# A nanobody at the strand and loops of a RidA family protein

A histidine, able to offer either a ring face or a hydrogen bond, sits just beyond a short valine-valine-isoleucine strand in a RidA family protein from a Spirochaetota bacterium. That strand and its neighbouring loops formed the site for a 115-residue nanobody. All structures were computed, and effects on binding were inferred from those models rather than measured.

Target: MPIKHYNFDNLPKGGPYSHLVEAHGFLFISGVIPIDITKNVVIHDDIAKATELVLNNIKLIIENAGSTMQNIVKITVYLKDMEYFQQMNEIYKKFFPSNPPSRTCIGVADLPAGAPIEIDAIAIR

Starting nanobody: EVQLVESGGGLVQTGDSLRLSCAASGSGYTFLTMAWFRQAPGKQRELVARVRFFDNTEYADFAKVRFTISRDTAKQTVYLQMSSLRPEDTAVYYCAVPVAGETYWGQGTQVTVSS

Numbering runs sequentially along each chain, without an antibody scheme. At the start, the nanobody's CDR1 lay along target residues Asn40 to Val42, CDR2 met Ile33, Ile35 and the loop around Gly14, and CDR3 reached Lys39 and Val41. Each design was made from, and compared with, the best one so far, called the parent.

## Arg52Lys + Gly101Lys

Arg52 in CDR2 had no steady contact with the target, and Gly101 in CDR3 only grazed its Thr38. The bottom line on this pair was improved predicted binding, and it became the parent.

Neither lysine engaged the target steadily, although nanobody Tyr29 gained packing on target Ile43, and Phe54 on Gly15. Any benefit was probably indirect and could not be assigned to either edit.

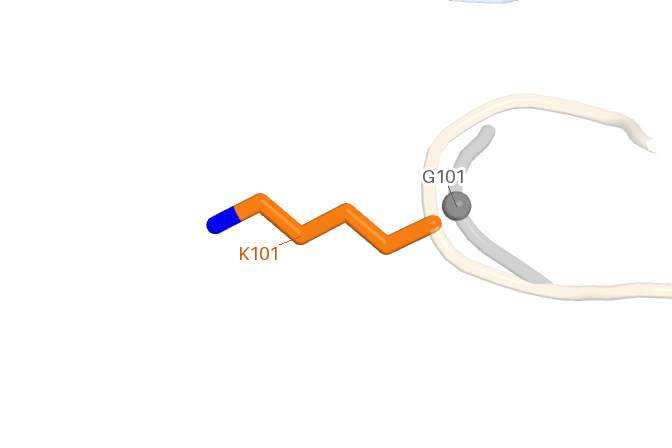
Gly101Lys, with the old side chain gray and the new one orange; target residues, blue in the close-ups, are too distant to be drawn here. Only one of the repeated predictions is pictured each time, with dashes for its possible hydrogen bonds; the discussion ignores those that don't recur across predictions.

## Tyr29Lys

Tyr29 in CDR1 rested on target Val41 and Ile43, hydrogen-bonded to Lys39, and bonded through its backbone to His44. Had Tyr29Lys been adopted, the target would have been held far more weakly, according to the prediction.

No reliable pose emerged. A flexible, charged chain was probably a poor substitute for a ring lying on hydrophobic strand residues.

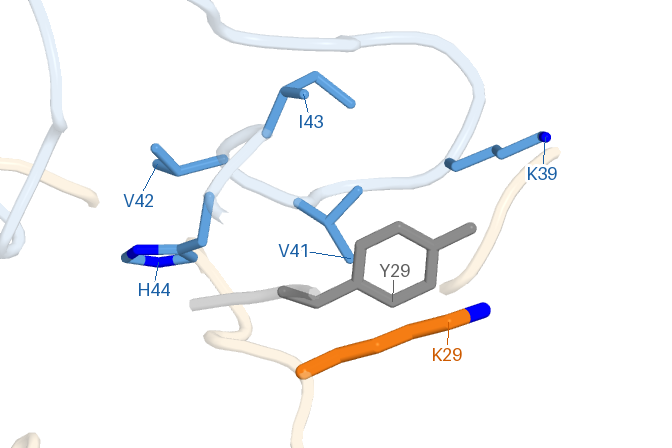
Tyr29Lys beside target Lys39, Val41, Ile43 and His44.

## Ser27Ala + Leu32Arg

In CDR1, Ser27 brushed target Asp45, while Leu32 nestled among Ile35, Asn40, Val41 and Val42 and paired backbones with Asn40. In this variant, predicted recognition of the target was far poorer than in the parent.

The nanobody could not be placed with confidence. Forcing a long, charged arginine into a largely hydrophobic niche was the likelier cause, though the edits were not separated.

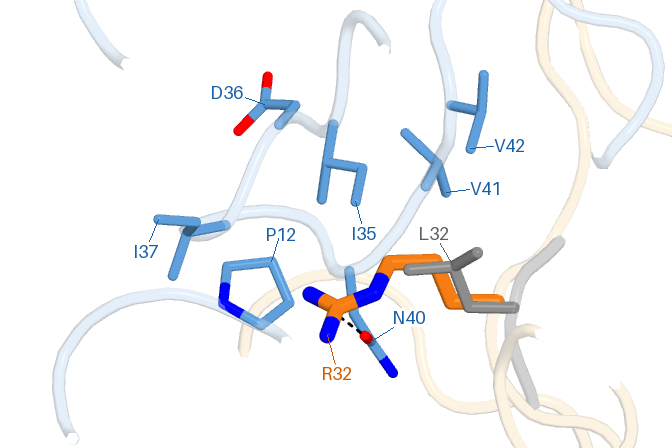
Leu32Arg among target Ile35, Asn40, Val41 and Val42.

## Thr30Tyr + Phe54Leu

Thr30 in CDR1 paired backbones with target Val42, and both touched Ala113 and hydrogen-bonded to its backbone. Phe54 in CDR2 covered target Gly14, Gly15 and Pro16. The net result was better predicted binding, and both edits were carried forward.

Tyr30 kept the Val42 pairing, hydrogen-bonded to His44 and lay against His44 and Gly114. Leu54 touched only Gly14, and nanobody Gly28 gained a backbone bond with target Asp45. Either edit could have supplied the gain.

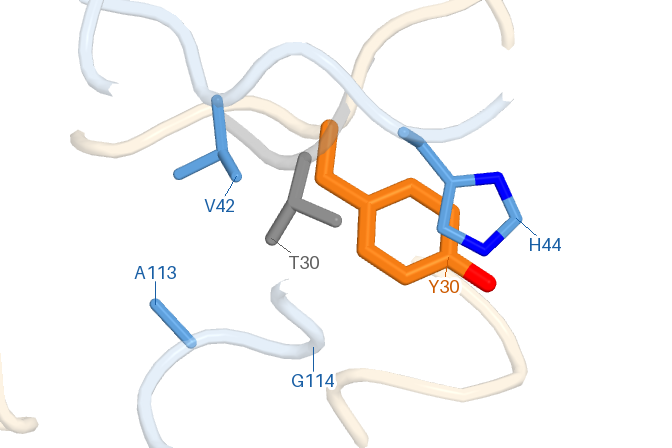
Thr30Tyr with target Val42, His44, Ala113 and Gly114.

## Asn56Asp

Asn56 in CDR2 hydrogen-bonded to the backbone of target Gly14. With Asn56Asp adopted, the grip on the target was expected to weaken, so the parent stayed.

Asp56 found no steady partner, and the nanobody's Gly28 lost its bond to Asp45. An amide can donate a hydrogen bond to a backbone carbonyl and a carboxylate cannot, which may explain the loss.

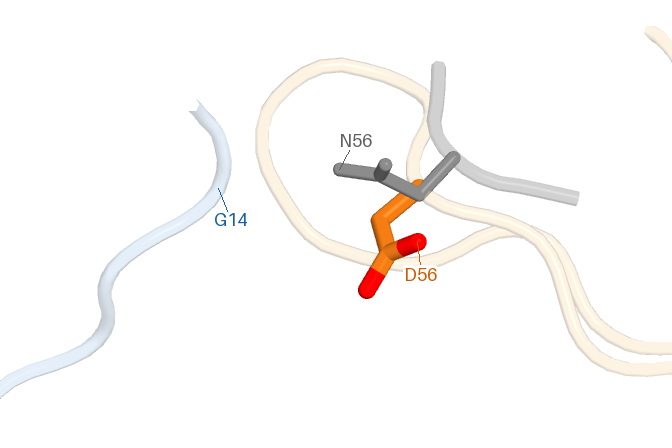
Asn56Asp near target Gly14.

## Tyr29Met

In this parent, Tyr29 leaned on target Val41. The Tyr29Met variant was predicted to recognize the target less well.

Methionine still reached Val41, but the bond from nanobody Gly28 to target Asp45 disappeared. Hydrophobicity alone seemed insufficient; a rigid ring may have steadied the loop better.

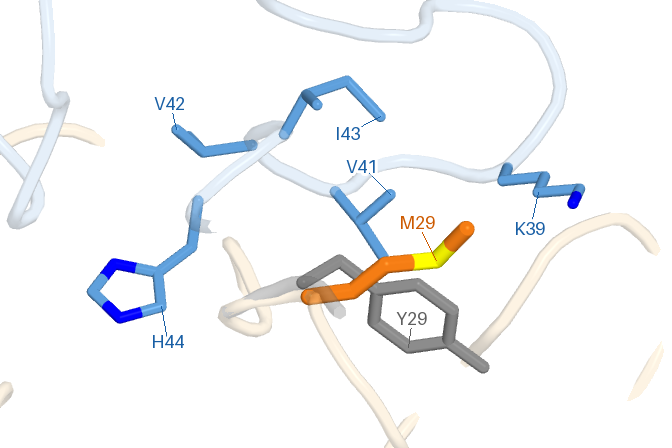
Tyr29Met beside target Val41, Ile43 and His44.

## Tyr30Thr + Lys52Arg

These edits restored starting residues. Tyr30 engaged target Val42, His44 and Gly114, whereas Lys52 had no lasting contact. On balance, predicted binding was poorer, and neither edit was kept.

Thr30 retained only the Val42 backbone pairing, and Arg52 made no steady contact. Nanobody Leu32 also came away from target Ile35, and Ala100 stopped packing on Lys39. Those losses may have mattered, but neither edit could be singled out.

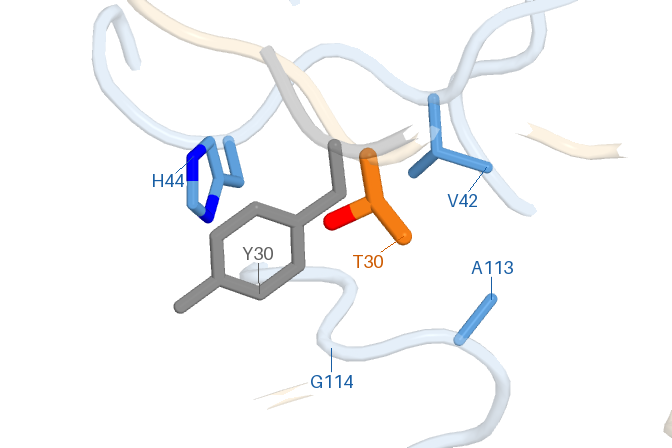
Tyr30Thr with target Val42, His44, Ala113 and Gly114.

## Val99Tyr

Val99 in CDR3 only just reached target Lys39 and Val41. Adopting Val99Tyr was predicted to hold the target more tightly, and this design became the parent.

Tyr99 packed against both residues, its ring probably spanning a gap that valine had left beside the lysine's aliphatic stem. The gain came despite lost hydrogen bonds from nanobody Gly28 to Asp45 and from Tyr30 to His44.

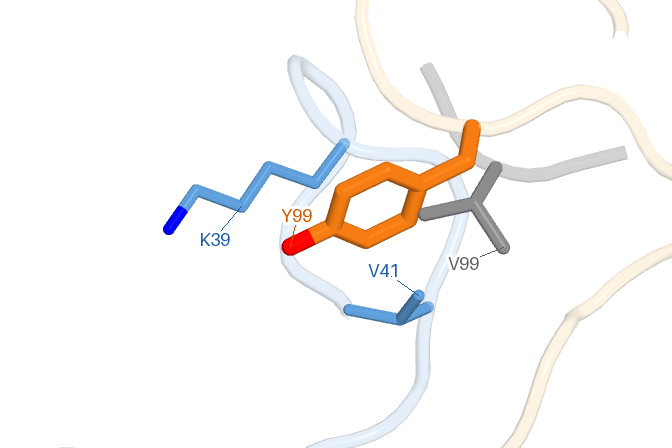
Val99Tyr against target Lys39 and Val41.

## Gly28Thr

Gly28 in CDR1 paired its backbone with that of target His44. In the Gly28Thr variant, computed recognition fell far below the parent's.

The models gave no trustworthy pose. Glycine permits backbone angles and close approaches that a β-branched residue resists, and this pairing may have required them.

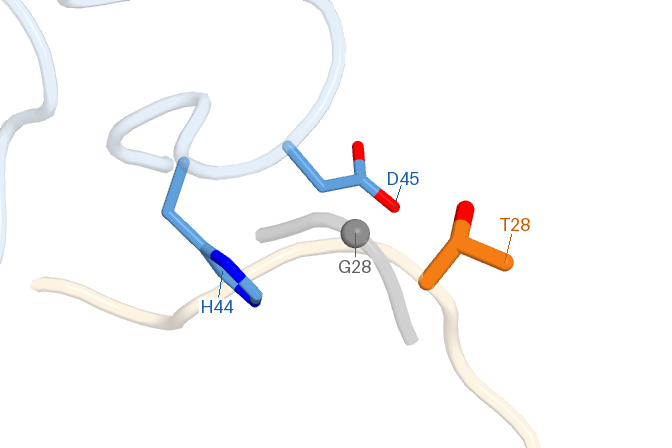
Gly28Thr laid onto the parent's pose, beside target His44 and Asp45.

## Tyr30Thr

Tyr30 now paired backbones with target Val42 and rested on His44 and Gly114, without hydrogen-bonding to the histidine. The bottom line on Tyr30Thr alone was improved predicted binding, making this the new parent.

Thr30 kept the Val42 pairing, bonded to His44 through both backbone and side chain, and bonded to the backbone of Ala113. The small hydroxyl-bearing residue apparently fitted this polar spot better. Unlike the earlier reversion, this one had Lys52 and Tyr99 alongside it, so context seemed to matter.

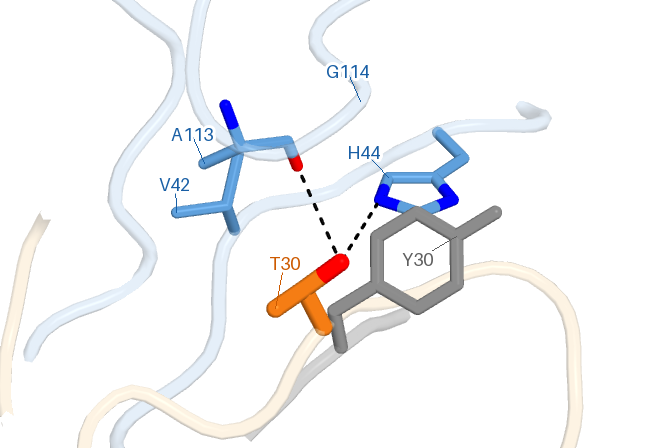
Tyr30Thr amid target Val42, His44, Ala113 and Gly114.

## Ala100Pro

Ala100 in CDR3 formed a backbone hydrogen bond with target Lys39. Had Ala100Pro been adopted, the modelled hold on the target would have been far weaker.

Proline pressed on Thr38 and Lys39, but the bond vanished, plausibly because proline has no amide hydrogen and restricts the backbone. Nanobody Tyr99 also left Val41, and Thr30 lost part of its hydrogen bonding.

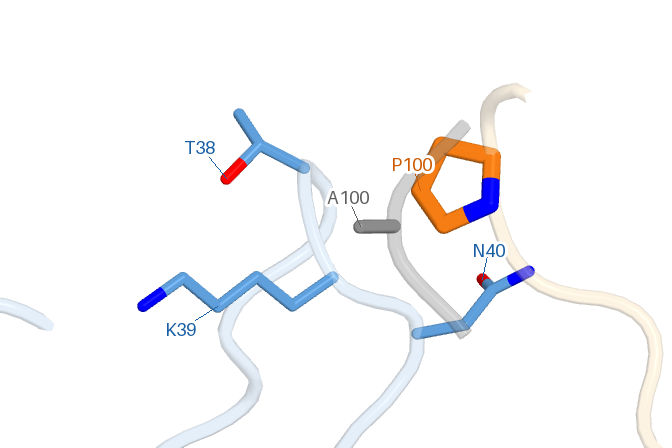
Ala100Pro with target Thr38, Lys39 and Asn40, the parent laid onto the new pose.

## Leu32Glu

Leu32 sat against target Ile35, Asn40 and Val41, its backbone bonded to Asn40. In the Leu32Glu variant, predicted recognition was much poorer than in the parent.

Glutamate preserved the backbone bond but lost Val41, and nanobody Thr30 lost its bond to Ala113. Shielding a carboxylate from water among hydrophobic side chains was probably costly.

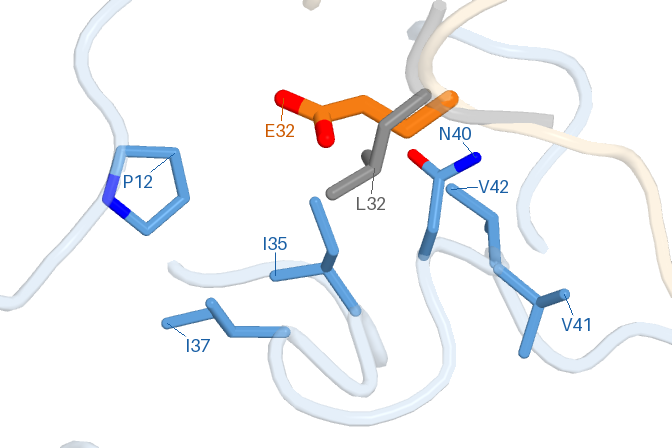
Leu32Glu among target Ile35, Asn40, Val41 and Val42.

## Gly28Asn + Leu54Ile

Gly28 paired backbones with target His44 and Asp45, and Leu54 lay on Gly14. The pair's net effect was poorer predicted binding.

Asn28 kept the His44 pairing and engaged Asp45 with its side chain instead. Ile54 shifted to Ala113, and nanobody Asn56 lost its bond to Gly14. Altered pairing in CDR1, release of the Gly14 loop, or both could have been responsible.

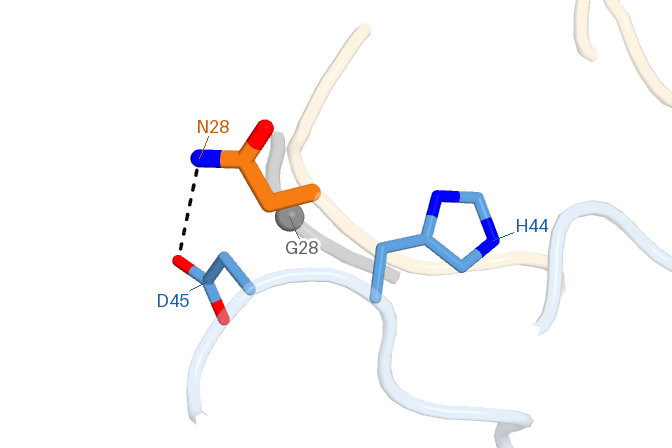
Gly28Asn beside target His44 and Asp45.

## Leu32Ala + Leu54Val

Leu32 occupied the niche of target Ile35, Asn40 and Val41, while Leu54 touched Gly14. With both shortened, the target was expected to be held far more weakly, and the parent remained.

Ala32 no longer reached Val41, Val54 moved to Pro112, and nanobody Asn56 again let go of Gly14. An underfilled niche and a displaced CDR2 were both plausible causes.

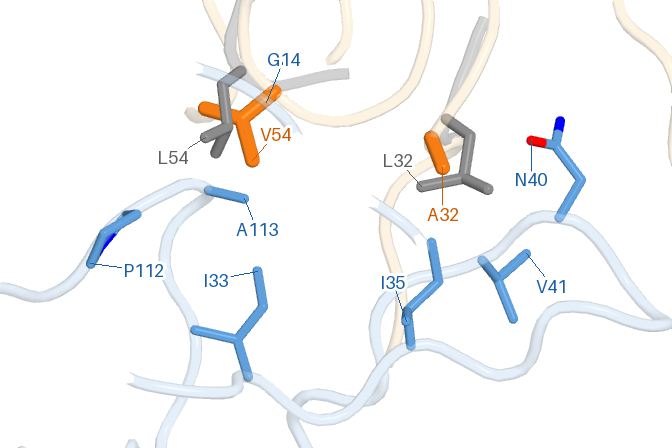
Leu32Ala + Leu54Val with target Gly14, Ile35, Asn40, Val41 and Pro112.

## Tyr29Trp

Tyr29 still had target Val41 as its packing partner. In the Tyr29Trp variant, predicted recognition was about equal to that of the parent, which was retained.

Tryptophan rested on the same valine, and nothing changed elsewhere. Another aromatic face apparently served as well, without profit from its extra size.

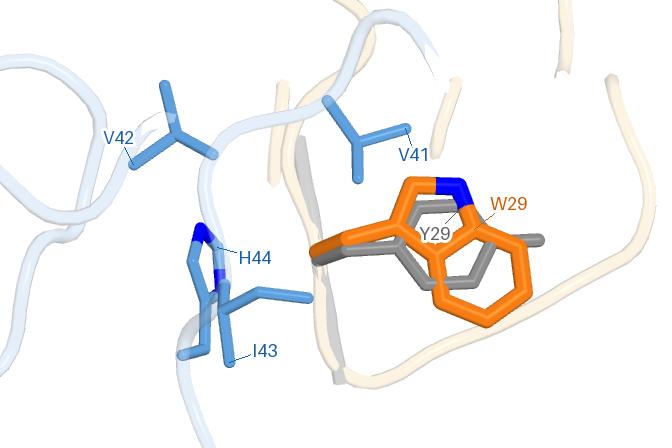
Tyr29Trp beside target Val41, Ile43 and His44.

## Tyr29Leu

Here an aliphatic branch replaced the ring that Tyr29 laid on target Val41. The bottom line on Tyr29Leu was far poorer predicted binding.

Leu29 also touched Val41, while nanobody Thr30 lost its backbone bond to His44. The contacts hardly explained so large a drop, but together with lysine, methionine and tryptophan, the result suggested a need for an aromatic ring.

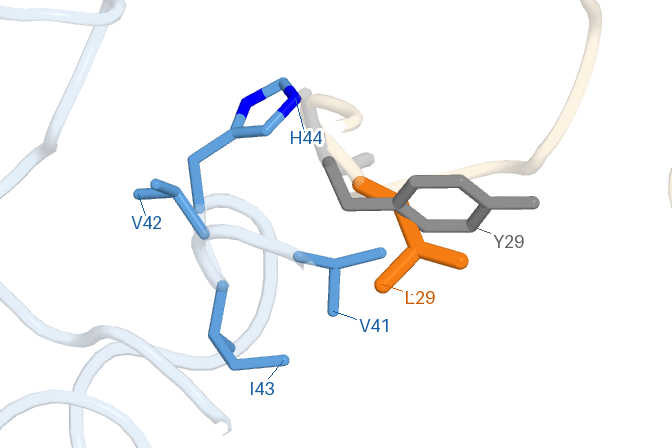
Tyr29Leu beside target Val41, Ile43 and His44.

## Leu32Thr

Leu32 packed on target Ile35, Asn40 and Val41 and paired backbones with Asn40. Had Leu32Thr been adopted, the target would have been held more weakly by prediction, so it was set aside.

Threonine kept those contacts and added a hydrogen bond to the Asn40 backbone, while nanobody Thr30 lost bonds to His44 and Ala113. The new bond apparently could not make up for leucine's hydrophobic bulk.

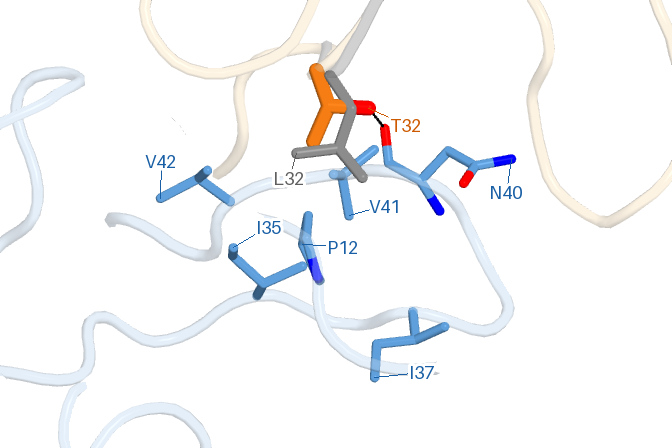
Leu32Thr among target Ile35, Asn40, Val41 and Val42.

## What the target wants from a binder

The best design was the parent produced by Tyr30Thr alone. It differed from the start by Arg52Lys + Phe54Leu + Val99Tyr + Gly101Lys, had a confidently modelled interface, and was predicted to bind far better.

Final nanobody: EVQLVESGGGLVQTGDSLRLSCAASGSGYTFLTMAWFRQAPGKQRELVARVKFLDNTEYADFAKVRFTISRDTAKQTVYLQMSSLRPEDTAVYYCAVPYAKETYWGQGTQVTVSS

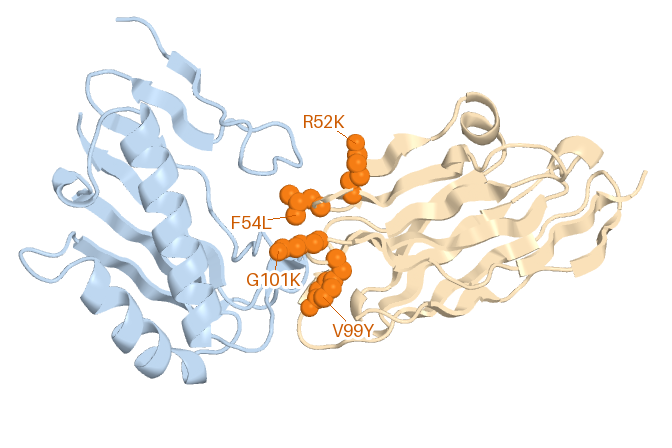
The final complex, with the target pale blue, the nanobody pale orange and side chains that differ from the start shown as orange spheres.

The predictions favored a binder that followed the target's backbone from Lys39 to Asp45. Nanobody Ala100 paired with target Lys39, Leu32 with Asn40, Thr30 with Val42, and Gly28 with His44 and Asp45. Glycine at position 28 and a non-proline residue at 100 suited this pairing, and in the final context threonine at 30 added bonds to His44 and Ala113.

Around target Val41, the models preferred aromatic rings at nanobody positions 29 and 99 and leucine at 32. In CDR2, Phe53 covered target Pro12 to Gly14, Ile33 and Ile35 but was never varied, while Leu54 and the amide of Asn56 held Gly14. The lysines at 52 and 101 had no clear direct role.

The predictions argued against charged or smaller residues at nanobody position 32, non-aromatic residues at 29, side chains at 28, aspartate at 56 and proline at 100. β-Branched residues at 54 were also suspect, though they were tried only alongside other edits.